# Editing a nanobody against a bacterial cold shock domain protein

The target was a bacterial cold shock domain-containing protein, or possibly one domain of it.

Target sequence: MPHPGRERGLVKWFDRRKHYGFIVRAGKPEIYVHRSAIQGQRLPRPGDLVEFSVEESARGPAAVEVSLIATGAEAAA

Starting nanobody: EVQLVESGGGLVQAGESLRLSCAASGSLSNFLILGWYRQPPGKQREGVAAILLDGKLNYAESVKGRFAISKANAKNTVYLQMNSLRPEDTAVYYCKVHAPYSDYWGQGTQVTVSS

Backbone model:
């Protein structure tokens, strides 16, 4: 279960060389994530289920304190 | 709050087919992952099939080519078509929904495949 004030989403894509990507959300616009906001050493992969907080800025919302809940493989097996 | 009710389980012979249904009390358009899990006798619960929010389908290796997951948004229902059933597919089958703020499980439906 997500913690209060946190959201869940699925990693859409993540560019390892540019260090950013996007997370799709149910019923909300996709949200930007930078590598620096991702907890742990594992880089995000498409289909990963992640939990995060939303930080607002002049450039729009960004996912912060991003943690892995499940990989796409674990969701099926 | 979402309730999930599985149906369609039963006793079948090896090689036969069965279709499971999971009726949700709410819309399925806002869920992140829709999935089927199973618990064989004396074993841990394992994943079987899933539909991700982007429409991608994932299957356990043991069921690829035999099982097919689908959904009908108009009916708020997830299906599992199980073809070429084997005794090893005997288990309680559960539907699970990963929602943005909570996970929901059904109560399960028994599938028994006799040799």
């Amino acid at each position: 279960m997500p913690h209060p004030g946190r959201e869940r989403g699925l990693v859409k894509w993540f560019d390892r060389r540019k260090h950013y990507g996007f997370i799709v959300r149910a019923g909300k616009p996709e949200i930007y994530v930078h590598r620096s906001a991702i907890q742990g050493q594992r880089l995000p992969r498409p289909g990963d289920l992640v939990e995060f907080s939303v930080e607002e800025s002049a450039r729009g919302p960004a996912a912060v304190e991003v943690s892995l809940i499940a990989t796409g493989a674990e969701a099926a097996a | 709050e979402v309730q999930l009710v599985e149906s369609g389980g039963g006793l079948v012979q090896a090689g036969e087919s069965l279709r499971l249904s999971c009726a949700a009390s709410g819309s399925l358009s806002n869920f992140l992952i829709l999935g089927w899990y199973r618990q064989p006798p004396g074993k841990q619960r394992e994943g079987v099939a899933a539909i991700l929010l982007d429409g991608k389908l994932n299957y356990a290796e043991s069921v690829k080519g035999r099982f097919a997951i689908s959904k009908a948004n108009a009916k708020n229902t997830v299906y599992l078509q199980m073809n070429s059933l084997r005794p090893e597919d005997t288990a309680v089958y559960y539907c699970k929904v990963h929602a943005p703020y909570s996970d929901y499980w059904g109560q399960g439906t028994q599938v028994t495949v006799s040799s």

The site spanned target strands (Glu7 to Leu10, Val24, Gly47, Leu49), nearby loops including Arg25 to Lys28, and an alanine-rich helix around Gly72 to Ala76. Numbering is sequential along each chain, rather than by an antibody scheme, and CDR1 to CDR3 are the nanobody's variable loops. All structures and binding outcomes were computed, not measured.

## Step 1. Tyr59→Ile

Following Tyr59→Ile, the target was predicted to be bound about as well as by the starting design. Both side chains at this CDR2 position only grazed target Ala76, so there was probably little to gain or lose. Tyrosine stayed.

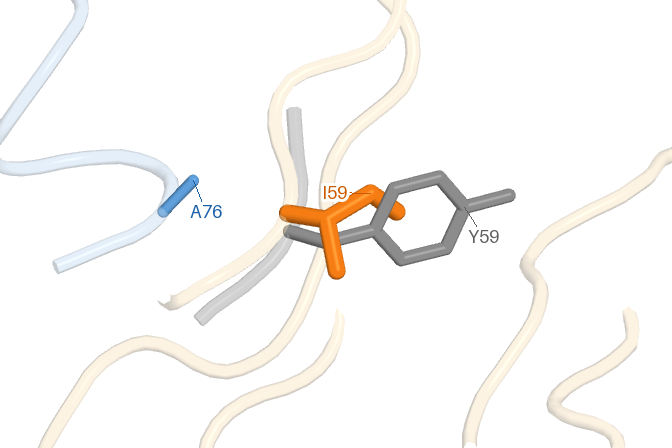
Tyr59→Ile beside target Ala76, with the old side chain gray, the new one orange and the target blue. Each close-up shows one of several predicted models, with close polar atoms joined by dashes; some don't hold up in repeat predictions, and the text doesn't count them.

## Step 2. His98→Ile

His98→Ile greatly improved predicted binding and was carried forward. Both residues lay against target Leu49, but their CDR3 neighbors gained contacts: Ala99 and Ser102 made backbone hydrogen bonds to target Arg8, and Pro100 met target Ala26. Binder Leu32 left target Leu49. The nonpolar isoleucine may have helped by letting the whole loop settle differently.

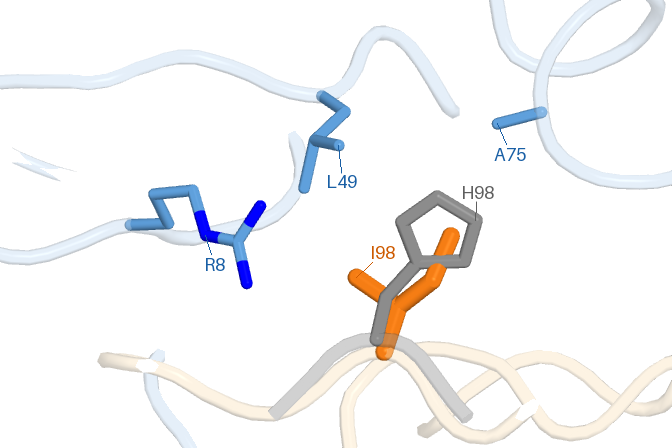
His98→Ile with target Arg8, Leu49 and Ala75.

## Step 3. Ile33→Ala

According to the structural model, Ile33→Ala sharply decreased binding, and it was dropped. In CDR1, isoleucine had rested on target Leu10, whereas alanine made no steady contact. Binder Leu32 and Leu52 also lost Leu10, though Leu32 regained target Leu49, and binder Pro100 lost its backbone bond to target Arg8. Ile33 seemed to support a whole hydrophobic cluster.

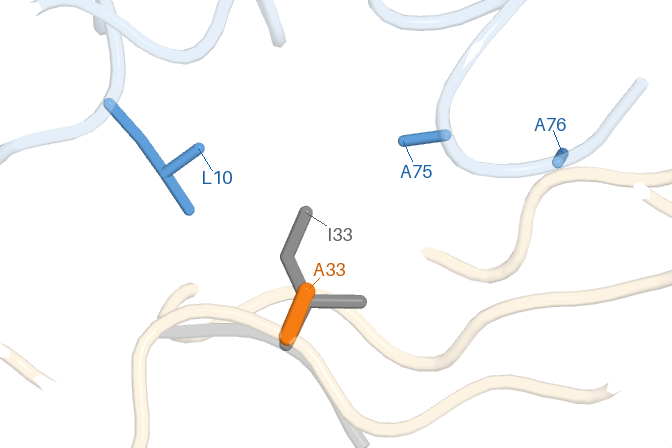
Ile33→Ala with target Leu10, Ala75 and Ala76.

## Step 4. Asn30→Asp

Judged against the best design so far, the Asn30→Asp variant's predicted hold was firmer, and the edit was kept. This CDR1 asparagine had skimmed target Ala26 and Gly27; the negatively charged aspartate skimmed only Ala26. These contacts did not explain the gain.

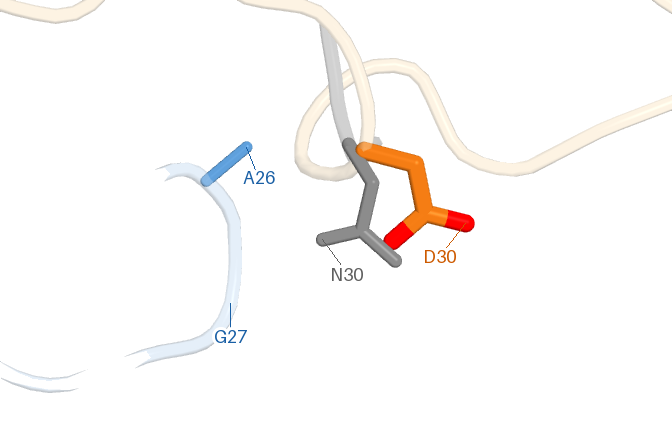
Asn30→Asp with target Ala26 and Gly27.

## Step 5. Ser102→Trp

After Ser102→Trp, the target was expected to be bound less well, so serine remained. The backbone hydrogen bond to target Arg8 survived. Tryptophan's bulk may have suited CDR3 poorly, but the contacts showed no cause.

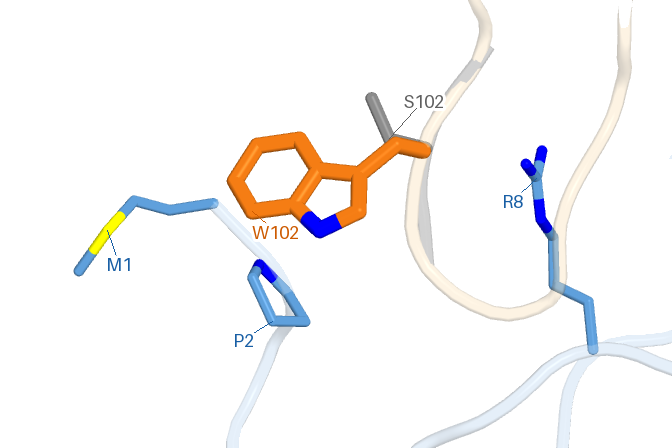
Ser102→Trp with target Met1, Pro2 and Arg8.

## Step 6. Pro100→Gly

Pro100→Gly severely impaired modelled binding and was discarded. Glycine preserved the backbone-to-backbone hydrogen bond with target Arg8 but lost the packing against target Ala26, and binder Tyr101 came off target Arg6. Removing proline's ring probably cost both nonpolar surface and loop stiffness.

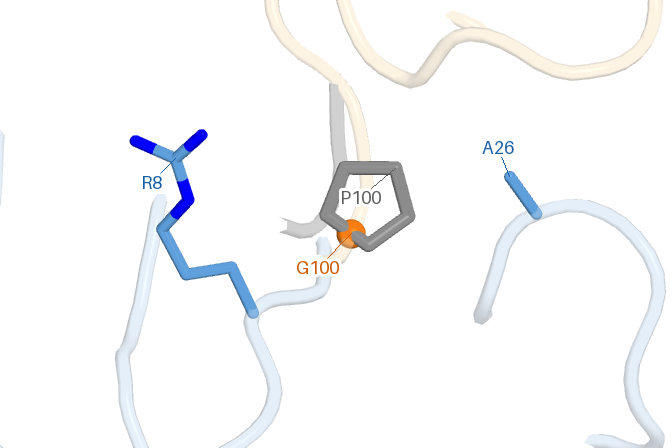
Pro100→Gly with target Arg8 and Ala26.

## Step 7. Asp103→Ser

In the structural model, Asp103→Ser greatly decreased binding. The salt bridge from this CDR3 position to target Arg8 became an ordinary hydrogen bond. A neutral hydroxyl apparently could not replace a negative charge opposite arginine, and aspartate stayed.

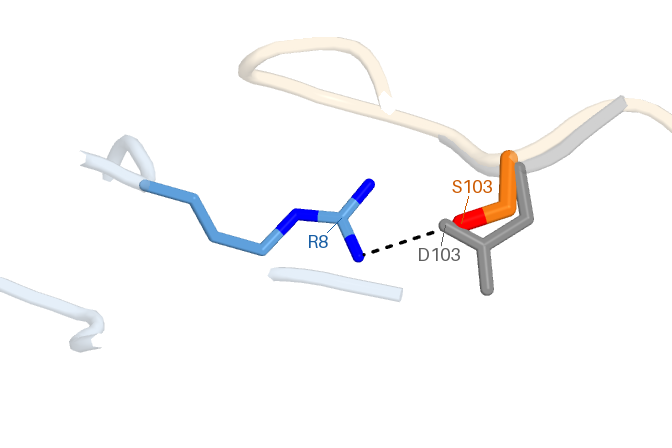
Asp103→Ser with target Arg8.

## Step 8. Leu53→Met

Compared with the best design so far, the Leu53→Met variant had a looser computed hold and was set aside. Methionine kept this CDR2 position's contacts with target Val24 and Ala26 and added Leu10, while binder Tyr101 lost target Arg6. That loss, or methionine's greater flexibility, may have outweighed the extra reach.

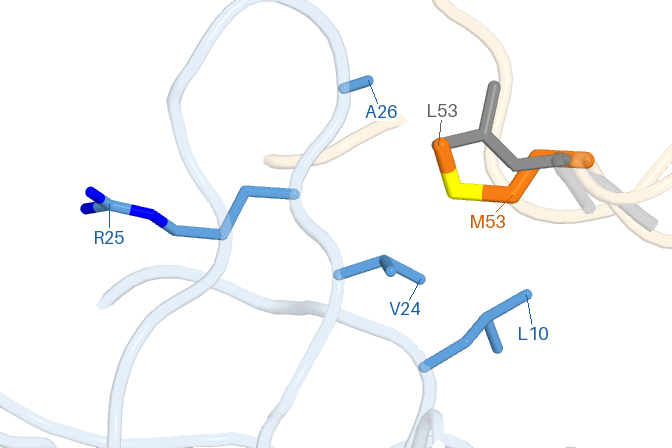
Leu53→Met with target Leu10, Val24, Arg25 and Ala26.

## Step 9. Asn58→Ile

Following Asn58→Ile, the target was predicted to be bound better, and the edit joined Ile98 and Asp30. In CDR2, asparagine had packed only against target Ala76; isoleucine covered Gly72 and Ala73 too. Glycine and alanine leave a helix face open and largely nonpolar, which plausibly suited a hydrophobic partner.

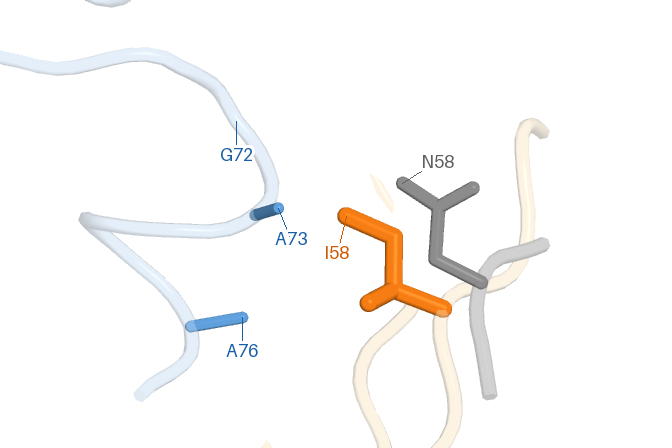
Asn58→Ile with target Gly72, Ala73 and Ala76.

## Step 10. Ile33→Lys

Ile33→Lys was expected to impair binding severely and was rejected. Lysine abandoned target Leu10 and merely brushed Glu74 and Ala76. Binder Leu32 lost target Leu10 and Ala26, and binder Ile58 lost target Gly72. Together with the alanine result, this suggested a need for nonpolar bulk, which a long charged chain did not satisfy.

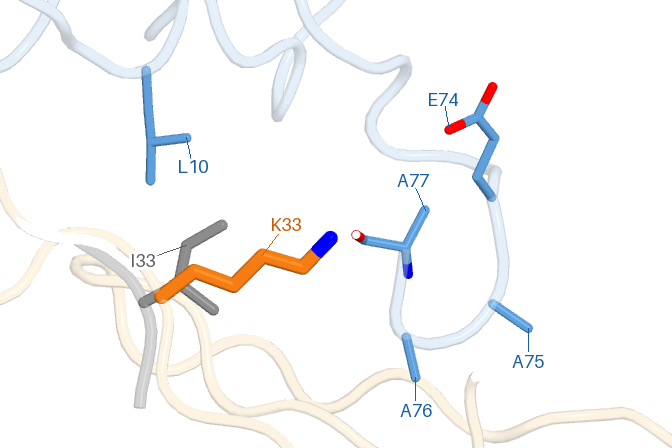
Ile33→Lys with target Leu10 and Glu74 to Ala77.

## Step 11. Leu53→Thr

According to the model, Leu53→Thr decreased binding substantially, so leucine stayed. The smaller, polar threonine kept target Val24 but traded Ala26 for Leu10, and binder Ile58 slipped off target Gly72 and Ala73. Since methionine had also fared worse, leucine's particular size and shape seemed to matter.

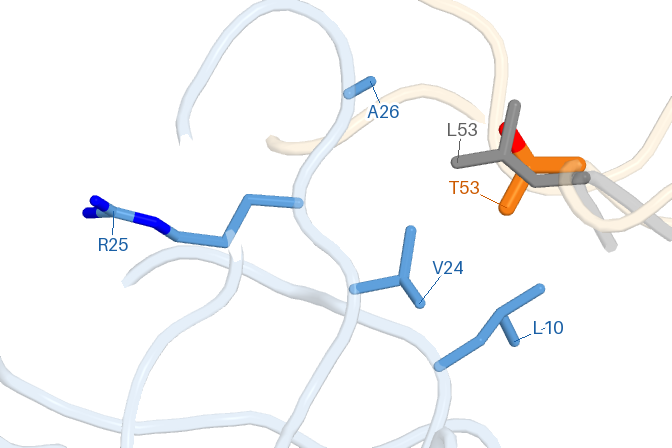
Leu53→Thr with target Leu10, Val24, Arg25 and Ala26.

## Step 12. Ile98→Asp

Against the best design so far, the Ile98→Asp variant's predicted hold was far looser, and it was dropped. By then isoleucine only lightly touched target Arg8 and Ala75. The variant could not be placed reliably on the target, so its contacts were unknown; a charge may have been costly in partly nonpolar surroundings.

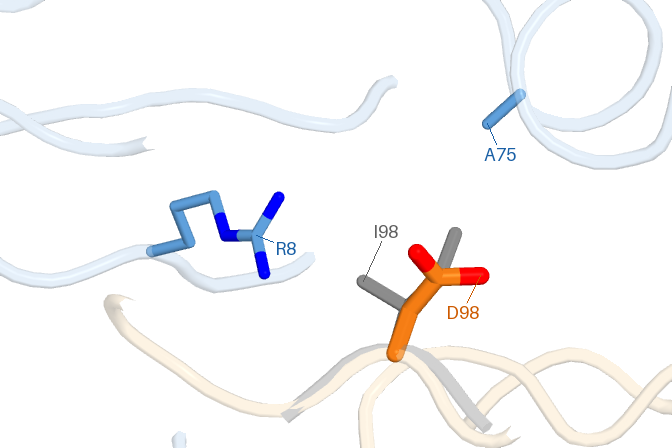
Ile98→Asp laid onto the earlier design's pose, with target Arg8 and Ala75.

## Step 13. Ile58→Phe

After Ile58→Phe, the target was expected to be bound about as well as before, and isoleucine remained. Both residues covered target Gly72, Ala73 and Ala76. This helix face appeared to accept either hydrophobic shape without rewarding extra size.

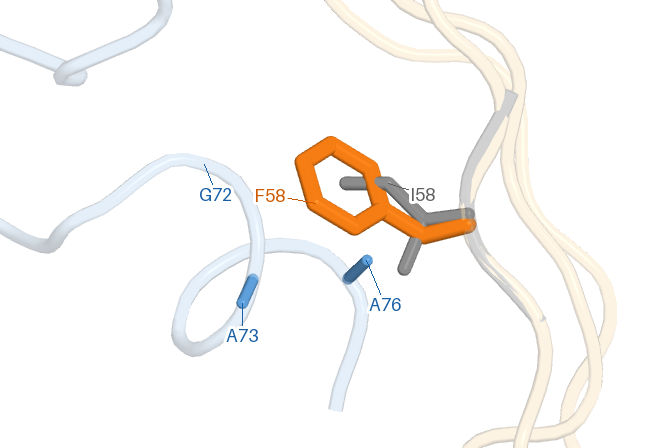
Ile58→Phe with target Gly72, Ala73 and Ala76.

## Step 14. Pro100→Asn

Pro100→Asn greatly impaired predicted binding and was discarded. Asparagine retained proline's contacts with target Arg8 and Ala26 and added a hydrogen bond to the Ala26 backbone, while binder Leu32 gained target Arg25. However, binder Leu52 lost target Leu10, and binder Tyr101 again lost target Arg6. As with glycine, the missing ring may have left CDR3 less well shaped.

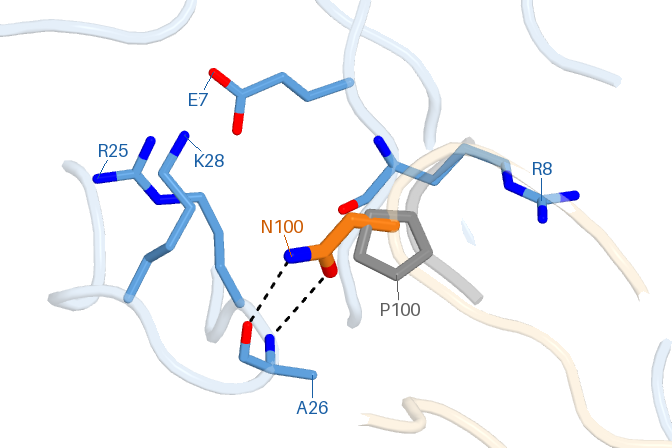
Pro100→Asn with target Glu7, Arg8, Arg25, Ala26 and Lys28.

## Step 15. Ile98→Leu

In the structural model, Ile98→Leu left binding essentially unaffected, so isoleucine stayed. Leucine packed against target Arg8 and Leu49, where isoleucine had just grazed Arg8 and Ala75. Aliphatic character seemed to count for more here than direct contact.

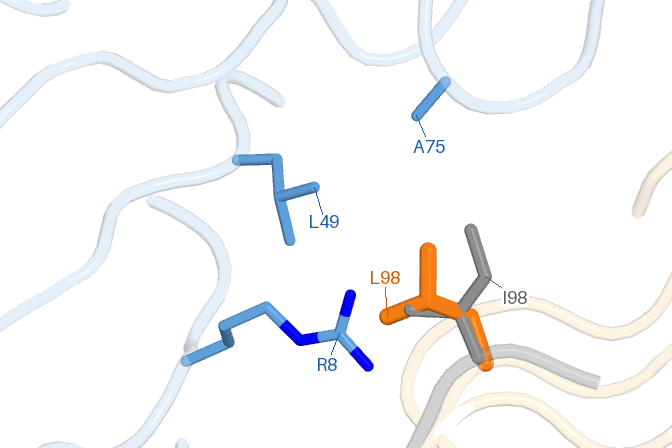
Ile98→Leu with target Arg8, Leu49 and Ala75.

## Step 16. Leu32→Tyr

Judged against the best design so far, the Leu32→Tyr variant's modelled hold was much looser, and leucine was retained. This CDR1 leucine had nestled among target Arg8, Gly9, Leu10 and Ala26. Tyrosine yielded no trustworthy arrangement of the complex, so crowding by its larger ring was only a possible explanation.

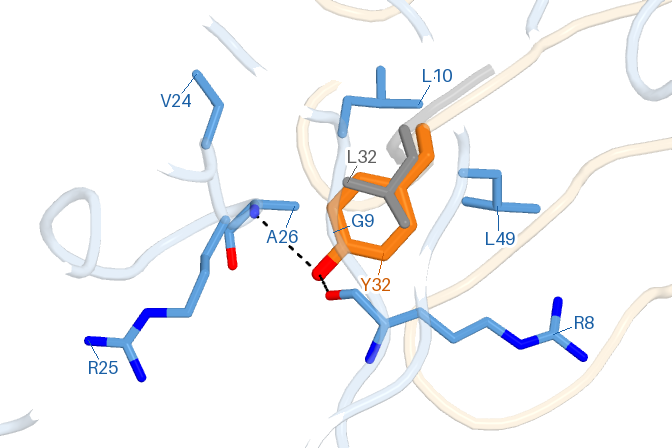
Leu32→Tyr with target Arg8 to Leu10, Val24 to Ala26, and Leu49.

## Step 17. Leu52→Tyr

Following Leu52→Tyr, the target was predicted to be bound less well, and the edit was dropped. Tyrosine kept this CDR2 position's contacts with target Leu10 and Gly47, reached Gly72 and Ala76, and hydrogen-bonded to the Gly72 backbone. Binder Ile33 and Tyr37 gained contacts with target Ala75 and the Ala77 backbone, respectively. Yet binder Ile58 lost target Gly72 and Ala73, suggesting that tyrosine displaced a useful neighbor.

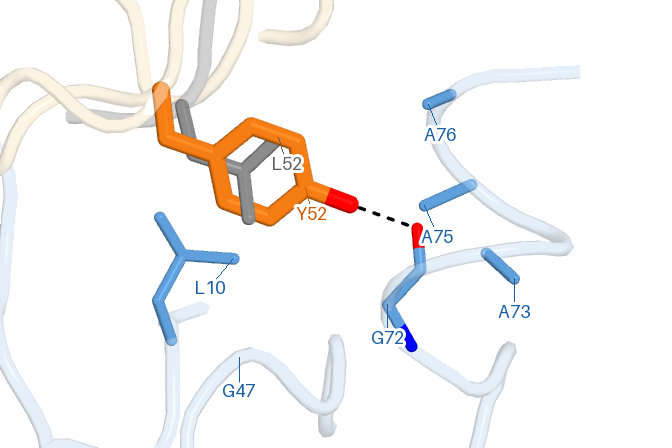
Leu52→Tyr with target Leu10, Gly47, Gly72, Ala73, Ala75 and Ala76.

## The final design

The best design overall carried Asn30→Asp/Asn58→Ile/His98→Ile and was predicted to bind far better than the start, with a confidently modelled interface.

Final sequence: EVQLVESGGGLVQAGESLRLSCAASGSLSDFLILGWYRQPPGKQREGVAAILLDGKLIYAESVKGRFAISKANAKNTVYLQMNSLRPEDTAVYYCKVIAPYSDYWGQGTQVTVSS

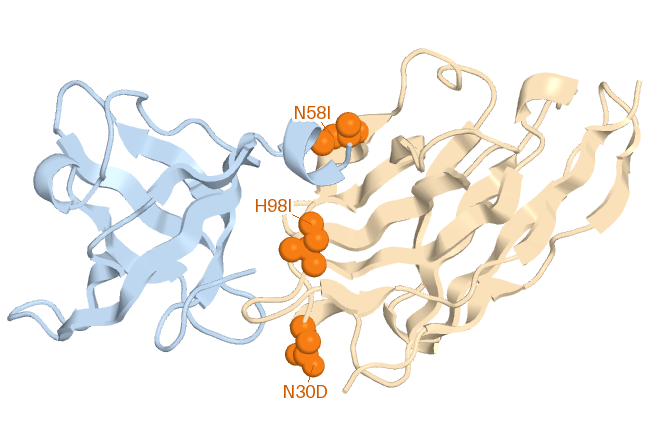
The final complex, with the target pale blue, the binder pale orange and the changed side chains as orange spheres.

## What this target wants from a binder

The predictions favored a closely fitted hydrophobic center: binder Leu32, Ile33 and Leu52 around target Leu10, and binder Leu53 against target Val24 and Ala26. On the target helix they favored isoleucine or phenylalanine at binder position 58. Binder Tyr37 and Ala50 also met that helix, but were never varied.

Target Arg8 was the polar anchor, held by a salt bridge from binder Asp103 and backbone hydrogen bonds from Ala99, Pro100 and Ser102. In that binder loop, the predictions favored isoleucine or leucine at 98, proline at 100, serine over tryptophan at 102 and a negative charge at 103. They also preferred aspartate at binder position 30, for unclear reasons.

The binder changes to avoid, by these predictions, were shrinking or charging position 33, placing aspartate at 98, enlarging 32 or 52 to tyrosine, neutralizing 103, and replacing Leu53 or Pro100. Extra contacts tended not to help when they came at the expense of a neighbor's packing.